User: The target is the ethyl tert-butyl ether degradation protein EthD from Alicyclobacillus.

Target sequence: MVKMVALFQRPENLPEFLAHYEEVHLPLVRQMPGLRKLELHRMYDARGGEANPFLMAEMYFDSRESLLESMKSPEGRAGGKDLQGFASGLVQIMLADVETEEF

Starting nanobody, numbered sequentially along the chain: EVQLVESGGGLVKPGGSLRLSCAASGFTVNSHPMAWFRQAPGKEREFVSAIKFDDLLAYADSVKGRFTISRDNAKNSLYLQMNSLRAEDTAVYYCAATRKIFPGPGETEFDVWGQGTLVTVSS

Folding the sequences together gives this model.
């Protein structure tokens, strides 16, 4: 299991950013081929205050190959292009291998 | 246990104002999206207003400019200030909350509901 991680810095116009994210960006993400799980995280400081990064998305795939193939798809490219429009300079994208331990 | 209890409903003349309150227990009101819905007799429950992630506000077109949603963290309460009331605003008003970060305006997007408070706008 591997994942793509998107970390978002707080924008100057937060209402506009969040409206676009929900109405435009998330629908594009949901269309990515091979997407197994989407986790959305509202970040807050450990003491309950505001955090920056303030939003994190985690997109899970079966393998690194599946994830990279999805990124190159028309749907994946549309998502990446949209990020460059509304989140330019505000988003950091990382990939991660996942090891899970249950208790 | 999570509970929502609405209050502040009543009878008011057209053009009047009311303030609805929703007391929350079992969670902090600013940690989750919250909304007001309403249901007129014989009608489906409809979206009125929401306060979402980081104070993103939403209003139904029919109430925009007349109603204001807000939270009070000290009282752990959600409010709906209703001004310039009209007969068509007559309904039972419901407070709702959800664990979703980006809920849409549909009632199925919300997990926890209050029992409602009646607002009657009549001459």
């Amino acid at each position: 299991m591997v994942k793509m991680v998107a970390l978002f810095q707080r924008p100057e116009n937060l209402p506009e950013f969040l409206a676009h994210y929900e109405e435009v960006h998330l629908p594009l993400v949901r269309q990515m081929p091979g997407l197994r799980k989407l986790e959305l995280h509202r970040m807050y400081d450990a003491r309950g205050g505001e955090a920056n990064p303030f939003l994190m998305a985690e997109m899970y795939f079966d393998s690194r190959e599946s994830l990279l193939e999805s990124m190159k798809s028309p749907e994946g490219r549309a998502g990446g292009k949209d990020l460059q429009g509304f989140a330019s300079g505000l988003v950091q994208i990382m990939l991660a291998d996942v090891e899970t331990e249950e208790f | 246990e999570v509970q929502l209890v609405e209050s502040g409903g009543g009878l008011v003349k057209p053009g009047g104002s009311l303030r609805l309150s929703c007391a929350a227990s079992g969670f902090t009101v600013n940690s989750h999206p919250m909304a007001w819905f309403r249901q007129a007799p014989g009608k489906e429950r409809e979206f009125v207003s929401a306060i979402k992630f980081d104070d993103l506000l939403a209003y139904a077109d029919s109430v925009k400019g007349r109603f204001t949603i807000s939270r009070d963290n000290a009282k752990n309460s959600l409010y709906l200030q209703m001004n310039s009331l009209r007969a068509e605003d007559t309904a039972v008003y419901y407070c709702a909350a959800t664990r979703k970060i980006f809920p849409g305006p549909g009632e199925t997007e919300f997990d926890v509901w209050g029992q409602g408070t009646l607002v009657t706008v009549s001459s």

Reply: All structures and outcomes here are a model's predictions, unverified by measurement.

User: The binder's Pro103, in CDR3, only grazes the target's Glu22. Could P103H give the binder a tighter hold?

Reply: No, a looser hold is predicted, so the start remains the running best. The candidate has no reliable pose to take contacts from. Proline's rigidity may help shape the loop.

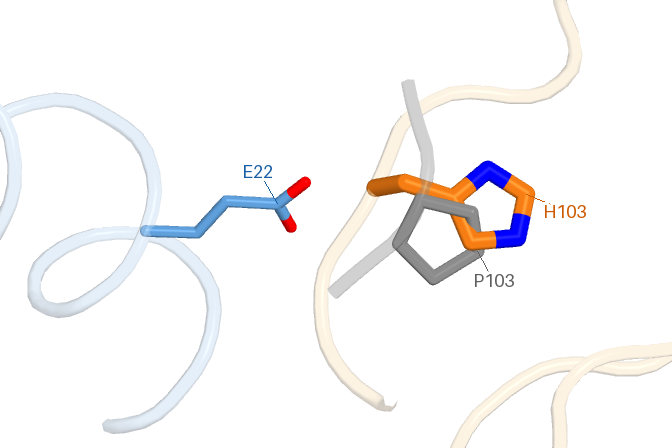
P103H, with the old side chain in gray, the new one in orange and the target's Glu22 in blue. Only one of the repeated predictions is pictured each time, with dashes for its possible hydrogen bonds; only those that persist from model to model count as bonds in the text.

User: Asn30, in CDR1, makes a backbone hydrogen bond to the target's Arg42. If the running best acquires N30S, which direction would binding move?

Reply: Probably nowhere; the prediction stays flat, and Asn30 remains. Serine makes the same backbone bond, which presumably depends little on which small polar side chain is present.

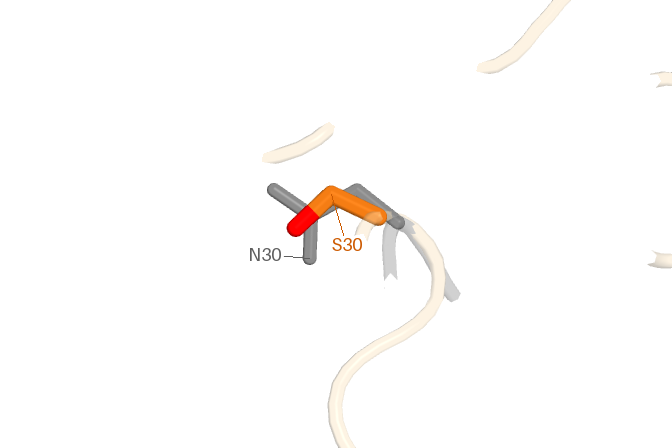
N30S, with no target residue near enough to draw.

User: Asp54, in CDR2, forms a salt bridge with the target's Arg10 and rests against its Leu14. Does D54R, combined with N30F at that backbone-bonded position, make a weaker binder?

Reply: Yes, a far weaker one in the prediction, and both mutations are dropped. No dependable pose emerges. Arginine might repel the target's Arg10, but its effect cannot be separated from that of the bulky phenylalanine.

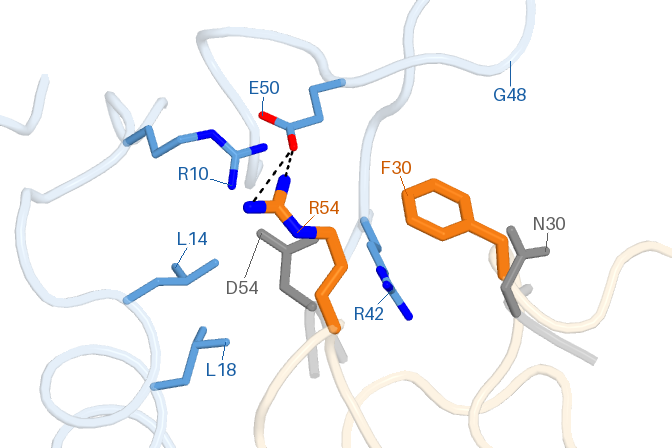
D54R and N30F, with the target's Arg10, Leu14, Leu18, Arg42, Gly48 and Glu50.

User: Phe53, in CDR2, lies against the target's Leu18, Arg42 and Phe54. Phe102, in CDR3, meets the target's Leu18, Tyr21, Glu22, Leu26 and Leu40. How does F53S plus F102P compare with the running best in affinity?

Reply: Its predicted affinity falls short, so it is set aside. The binder cannot be placed with confidence. Removing both rings probably sacrifices hydrophobic packing, and proline may distort CDR3, though neither mutation can be blamed alone.

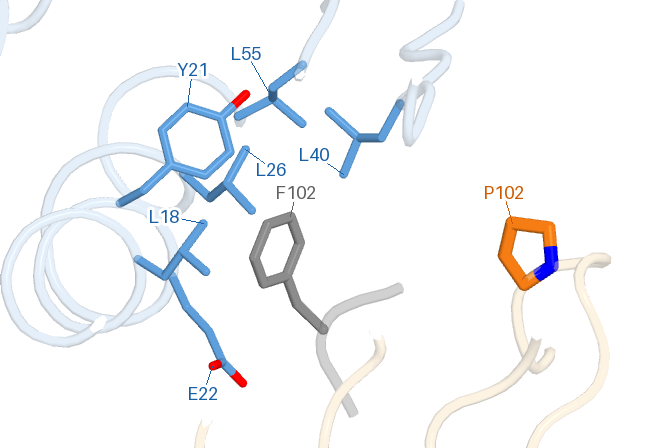
F102P laid onto the earlier design's pose, with the target's Leu18, Tyr21, Glu22, Leu26, Leu40 and Leu55.

User: Pro33, in CDR1, has no lasting contact with the target. Tag the P33S candidate as better, worse or tie.

Reply: Tie, as computed, leaving the running best unchanged. Serine also stays clear of the target, which may be why the swap matters so little.

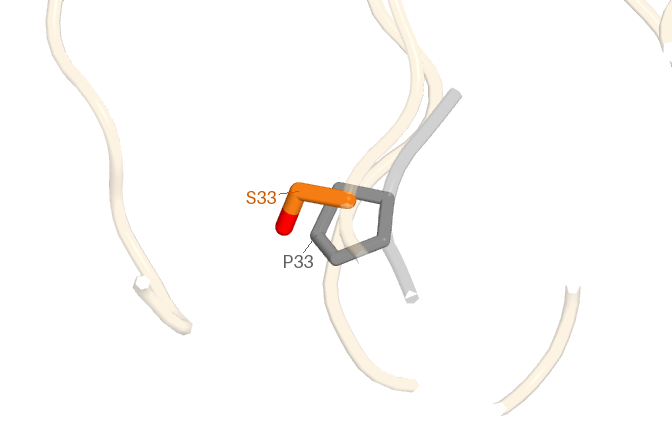
P33S, with no target residue within drawing range.

User: Leu56, in CDR2, leans on the target's Pro15 and Leu18, while the binder's Phe102 covers the patch around the target's Tyr21. Could L56F with F102W tighten the hold?

Reply: No, the modelled hold is much looser, and neither is kept. There is no trustworthy pose. Both side chains grow, so crowding at either site is a plausible cause.

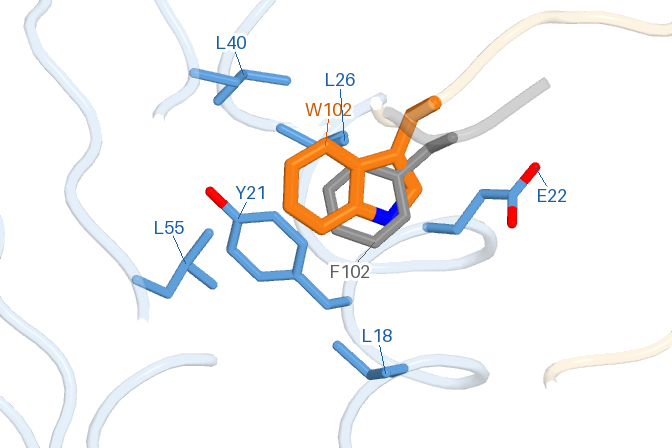
F102W, with the target's Leu18, Tyr21, Glu22, Leu26, Leu40 and Leu55.

User: Ile101, in CDR3, sits on a target strand at Leu40, His41 and Arg42. Suppose the running best acquires I101L along with P33S, at the noncontacting CDR1 position. Which way would binding move?

Reply: Upward, the model predicts, and this candidate becomes the running best with both mutations. Leu101 touches the same strand residues, and Ser33 makes no stable contact. Since P33S alone is neutral, leucine probably supplies the gain. The unchanged contacts do not explain it, but branching farther from the backbone may fit the strand better.

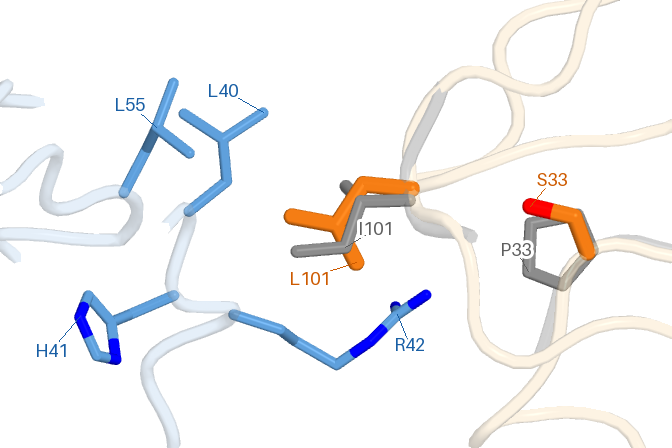
I101L and P33S, with the target's Leu40, His41, Arg42 and Leu55.

User: Lys52, in CDR2, forms a salt bridge with the target's Glu22. Does K52R weaken the binder?

Reply: Yes, it is predicted to be weaker, so lysine stays. Arg52 keeps the bridge and reaches the target's Leu18, but the pose shifts. The binder's Asp54 trades its bridge to Arg10 for contact with the target's Pro15 and Leu18, and the binder's Arg99 meets the target's Tyr44. Meanwhile, the binder's Phe53 leaves the target's Phe54 and Leu55. The larger charged group seems to force a poorer fit.

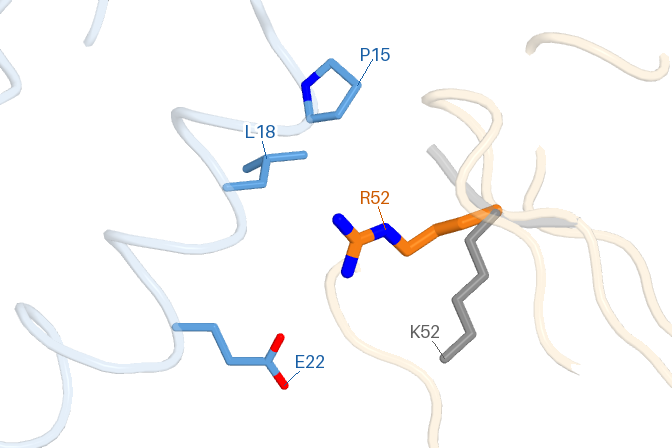
K52R, with the old binder laid onto the new pose beside the target's Pro15, Leu18 and Glu22.

User: In the running best, Leu56 contacts the target's Leu18 and Ala19. How does L56H compare in affinity?

Reply: It falls short in the model and is not retained. His56 has no persistent partner. The binder's Asp54 gains the target's Leu18 but loses the Arg10 bridge, and the binder's Phe53 parts from the target's Phe54 and Leu55. A polar ring probably suits this nonpolar stretch of helix less well than leucine.

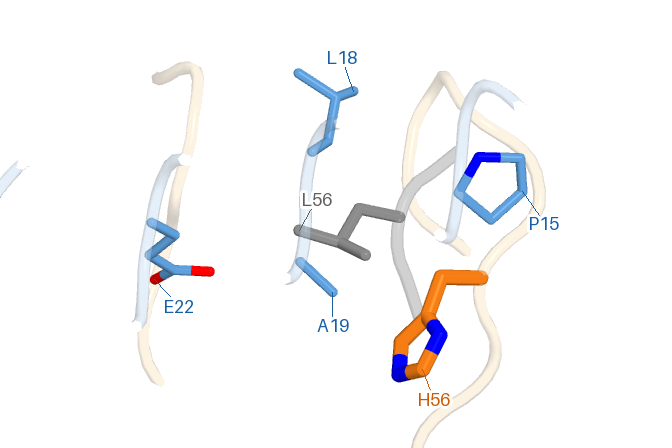
L56H, with the target's Pro15, Leu18, Ala19 and Glu22.

User: The binder's Asn30 still has its backbone bond to the target's Arg42. Tag N30S on the current running best: better, worse or tie.

Reply: A predicted tie, so asparagine stays. Ser30 preserves the bond, again suggesting that the side-chain amide adds little.

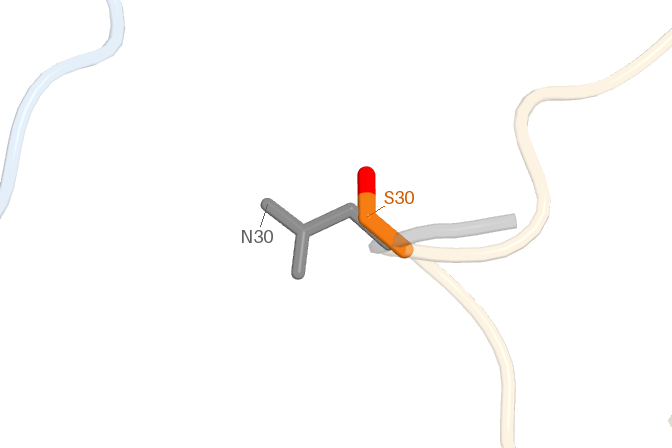
N30S, with no target residue close enough to show.

User: Ala58, in CDR2, makes no regular contact with the target. Could A58R give a tighter hold?

Reply: Yes, a tighter hold is predicted, and A58R joins the running best. Arg58 forms salt bridges with the target's Glu22 and Glu23 and lies along Glu23, while the binder's Leu56 also gains contact with Glu22. A long, positive side chain apparently reaches an acidic patch on the helix that alanine cannot.

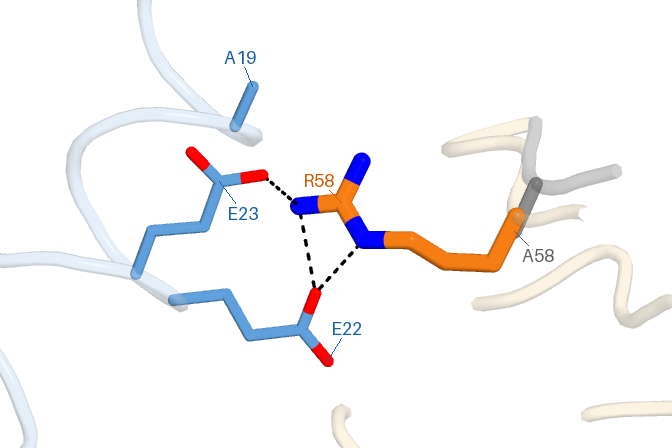
A58R, with the target's Ala19, Glu22 and Glu23.

User: If R58W replaces that arginine, now paired with the target's Glu22 and Glu23, where would binding go?

Reply: Sharply downward, by prediction, so Arg58 stays. Trp58 finds no stable partner, and the binder's Leu56 loses the target's Glu22. Bulk without charge seems no substitute for the salt bridges.

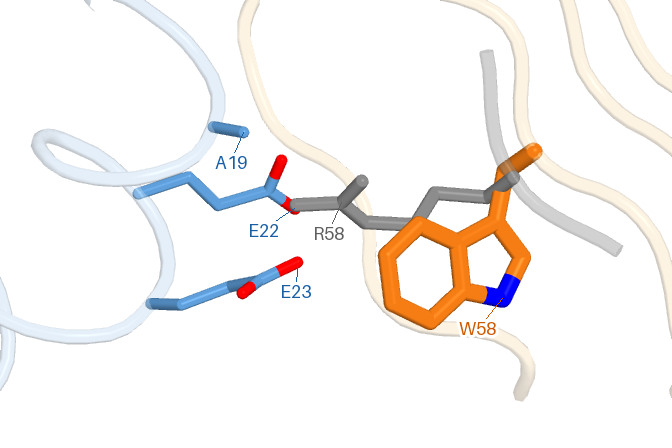
R58W, with the target's Ala19, Glu22 and Glu23.

User: The binder's Asp54 engages the target's Arg10 and Leu14, and its Phe102 still sits among the target's Leu18, Tyr21, Glu22, Leu26 and Leu40. Does D54E with F102Y make a weaker binder?

Reply: Yes, far weaker as modelled, and the pair is discarded. No convincing pose is found. Tyrosine's hydroxyl could be costly to bury among leucines, or the longer glutamate could fit badly; this candidate cannot distinguish the two.

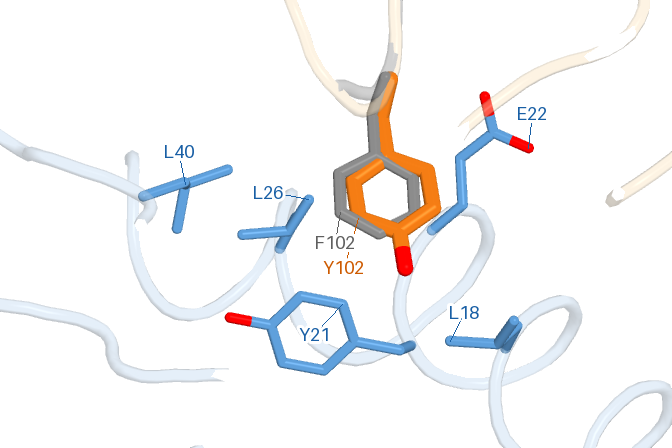
F102Y, with the target's Leu18, Tyr21, Glu22, Leu26 and Leu40.

User: The binder's Leu101 spans the target's Leu40, His41 and Arg42. How does L101V compare with the running best?

Reply: Its computed affinity falls far short, so leucine remains. Val101 touches only the target's Leu40, probably being too short to cover the strand. Like isoleucine, it also branches close to the backbone, which may be awkward here.

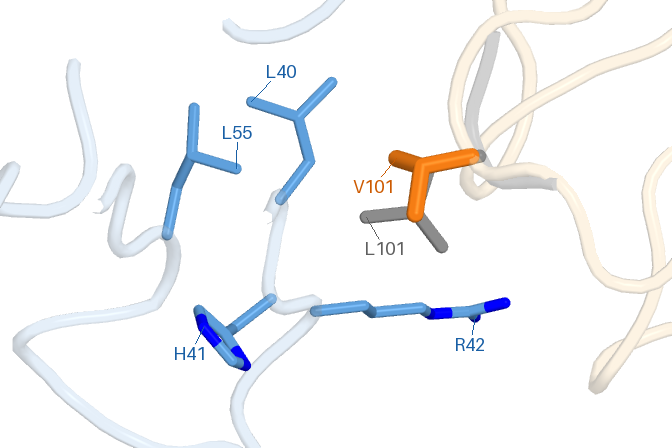
L101V, with the target's Leu40, His41, Arg42 and Leu55.

User: D54G removes the binder side chain that bridges to the target's Arg10 and touches its Leu14. Better, worse or tie?

Reply: Better, according to the model, making this the running best. Gly54 merely brushes the target's Leu14 and Leu18, and the binder's Leu101 loses the target's His41. These contacts do not account for the gain. Glycine may relax the CDR2 turn, or spare the cost of stripping water from a charge beside leucines.

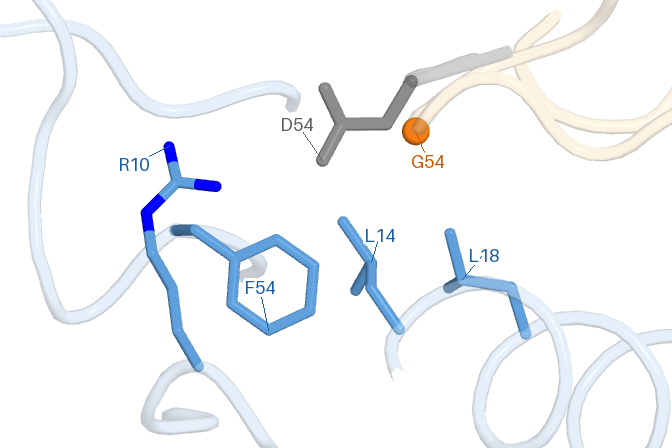
D54G, with the target's Arg10, Leu14, Leu18 and Phe54.

User: Ser31, in CDR1, now only skims the target's Arg42. Could S31D tighten the hold?

Reply: No, the expected hold stays similar, and serine is retained. Asp31 touches the target's Arg42 just as lightly, so the opposite charges apparently never pair usefully.

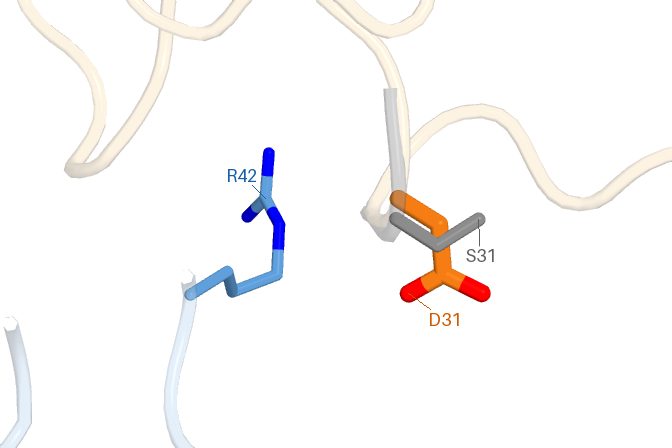
S31D, with the target's Arg42.

User: Suppose R58S replaces the binder arginine bridging the target's Glu22 and Glu23. Which direction would binding take?

Reply: Downward, in the prediction, so arginine is kept. Ser58 makes no lasting contact, although the binder's Ser31 regains a backbone hydrogen bond to the target's Arg42. Alanine, tryptophan and serine all trail arginine here, which points to charge combined with reach.

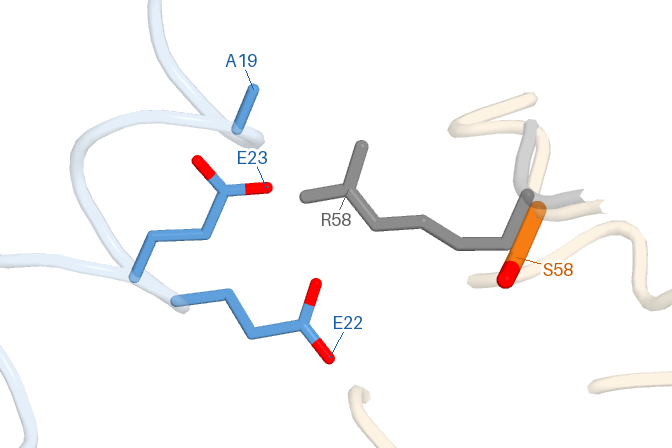
R58S, with the target's Ala19, Glu22 and Glu23.

User: Arg99, in CDR3, makes only glancing contact with the target's Arg42. Does R99K weaken the binder?

Reply: Not weaker, just equivalent as computed, and the running best stands. Lys99 is equally peripheral, which may explain the tolerance, though the binder's Asn30 loses its backbone bond to the target's Arg42.

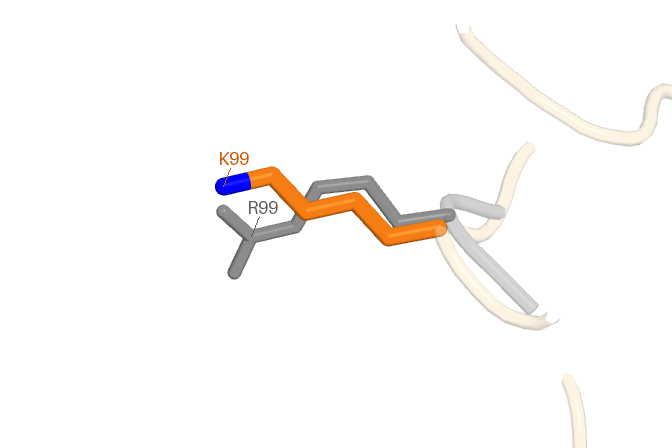
R99K, with no target residue near enough to appear.

User: The binder's Leu101 rests on the target's Leu40 and Arg42, and its Pro103 grazes the target's Glu22. How does L101I with P103K compare in affinity?

Reply: It is predicted to fall far short, and neither mutation is kept. Ile101 contacts the target's Leu40, His41 and Arg42, and Lys103 makes backbone hydrogen bonds to the target's Glu22 and Arg30. The binder's Leu56 gains the target's Pro15, but it and the binder's Lys52 stop packing against Glu22. The target's Leu55 now meets the binder's Phe102 instead of its Phe53.

The new bonds do not make up for whatever is lost. Earlier candidates suggest that both Leu101 and Pro103 help the binder, so both mutations may contribute.

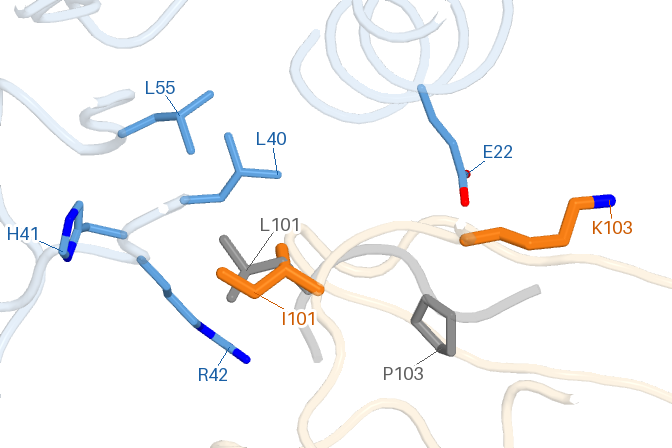
L101I and P103K, with the target's Glu22, Leu40, His41, Arg42 and Leu55.

User: Which candidate is best overall?

Reply: The one carrying P33S, D54G, A58R and I101L. It is predicted to bind far better than the start, with moderate confidence in the modelled interface.

Its sequence: EVQLVESGGGLVKPGGSLRLSCAASGFTVNSHSMAWFRQAPGKEREFVSAIKFGDLLRYADSVKGRFTISRDNAKNSLYLQMNSLRAEDTAVYYCAATRKLFPGPGETEFDVWGQGTLVTVSS

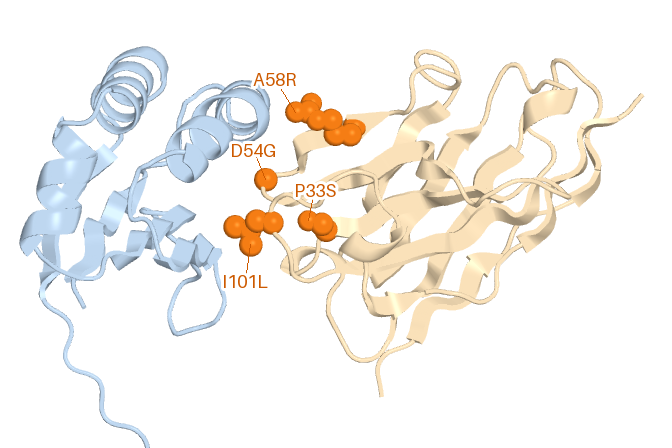
The whole final complex, with the target in pale blue, the binder in pale orange and side chains that differ from the start as orange spheres.

User: What does this target want from a binder?

Reply: The predictions favor a closely fitted hydrophobic center. The binder's Phe102 covers the target's Leu18, Tyr21, Glu22, Leu26 and Leu40, and its Phe53 meets the target's Leu18, Arg42, Phe54 and Leu55. Leucine suits binder position 101, against the strand, and position 56, against the helix.

Beside that center they favor positive charge, with the binder's Lys52 on the target's Glu22 and its Arg58 on both Glu22 and Glu23. Glycine is preferred to aspartate at binder position 54 despite the lost salt bridge, while positions 30, 31, 33 and 99 tolerate the modest swaps tried.

The predictions argue against valine or isoleucine at 101, uncharged residues at 58, arginine at 52, histidine at 56 and replacing Pro103. Keeping both phenylalanines also looks prudent: every candidate that alters them fares worse, although none changes either one alone.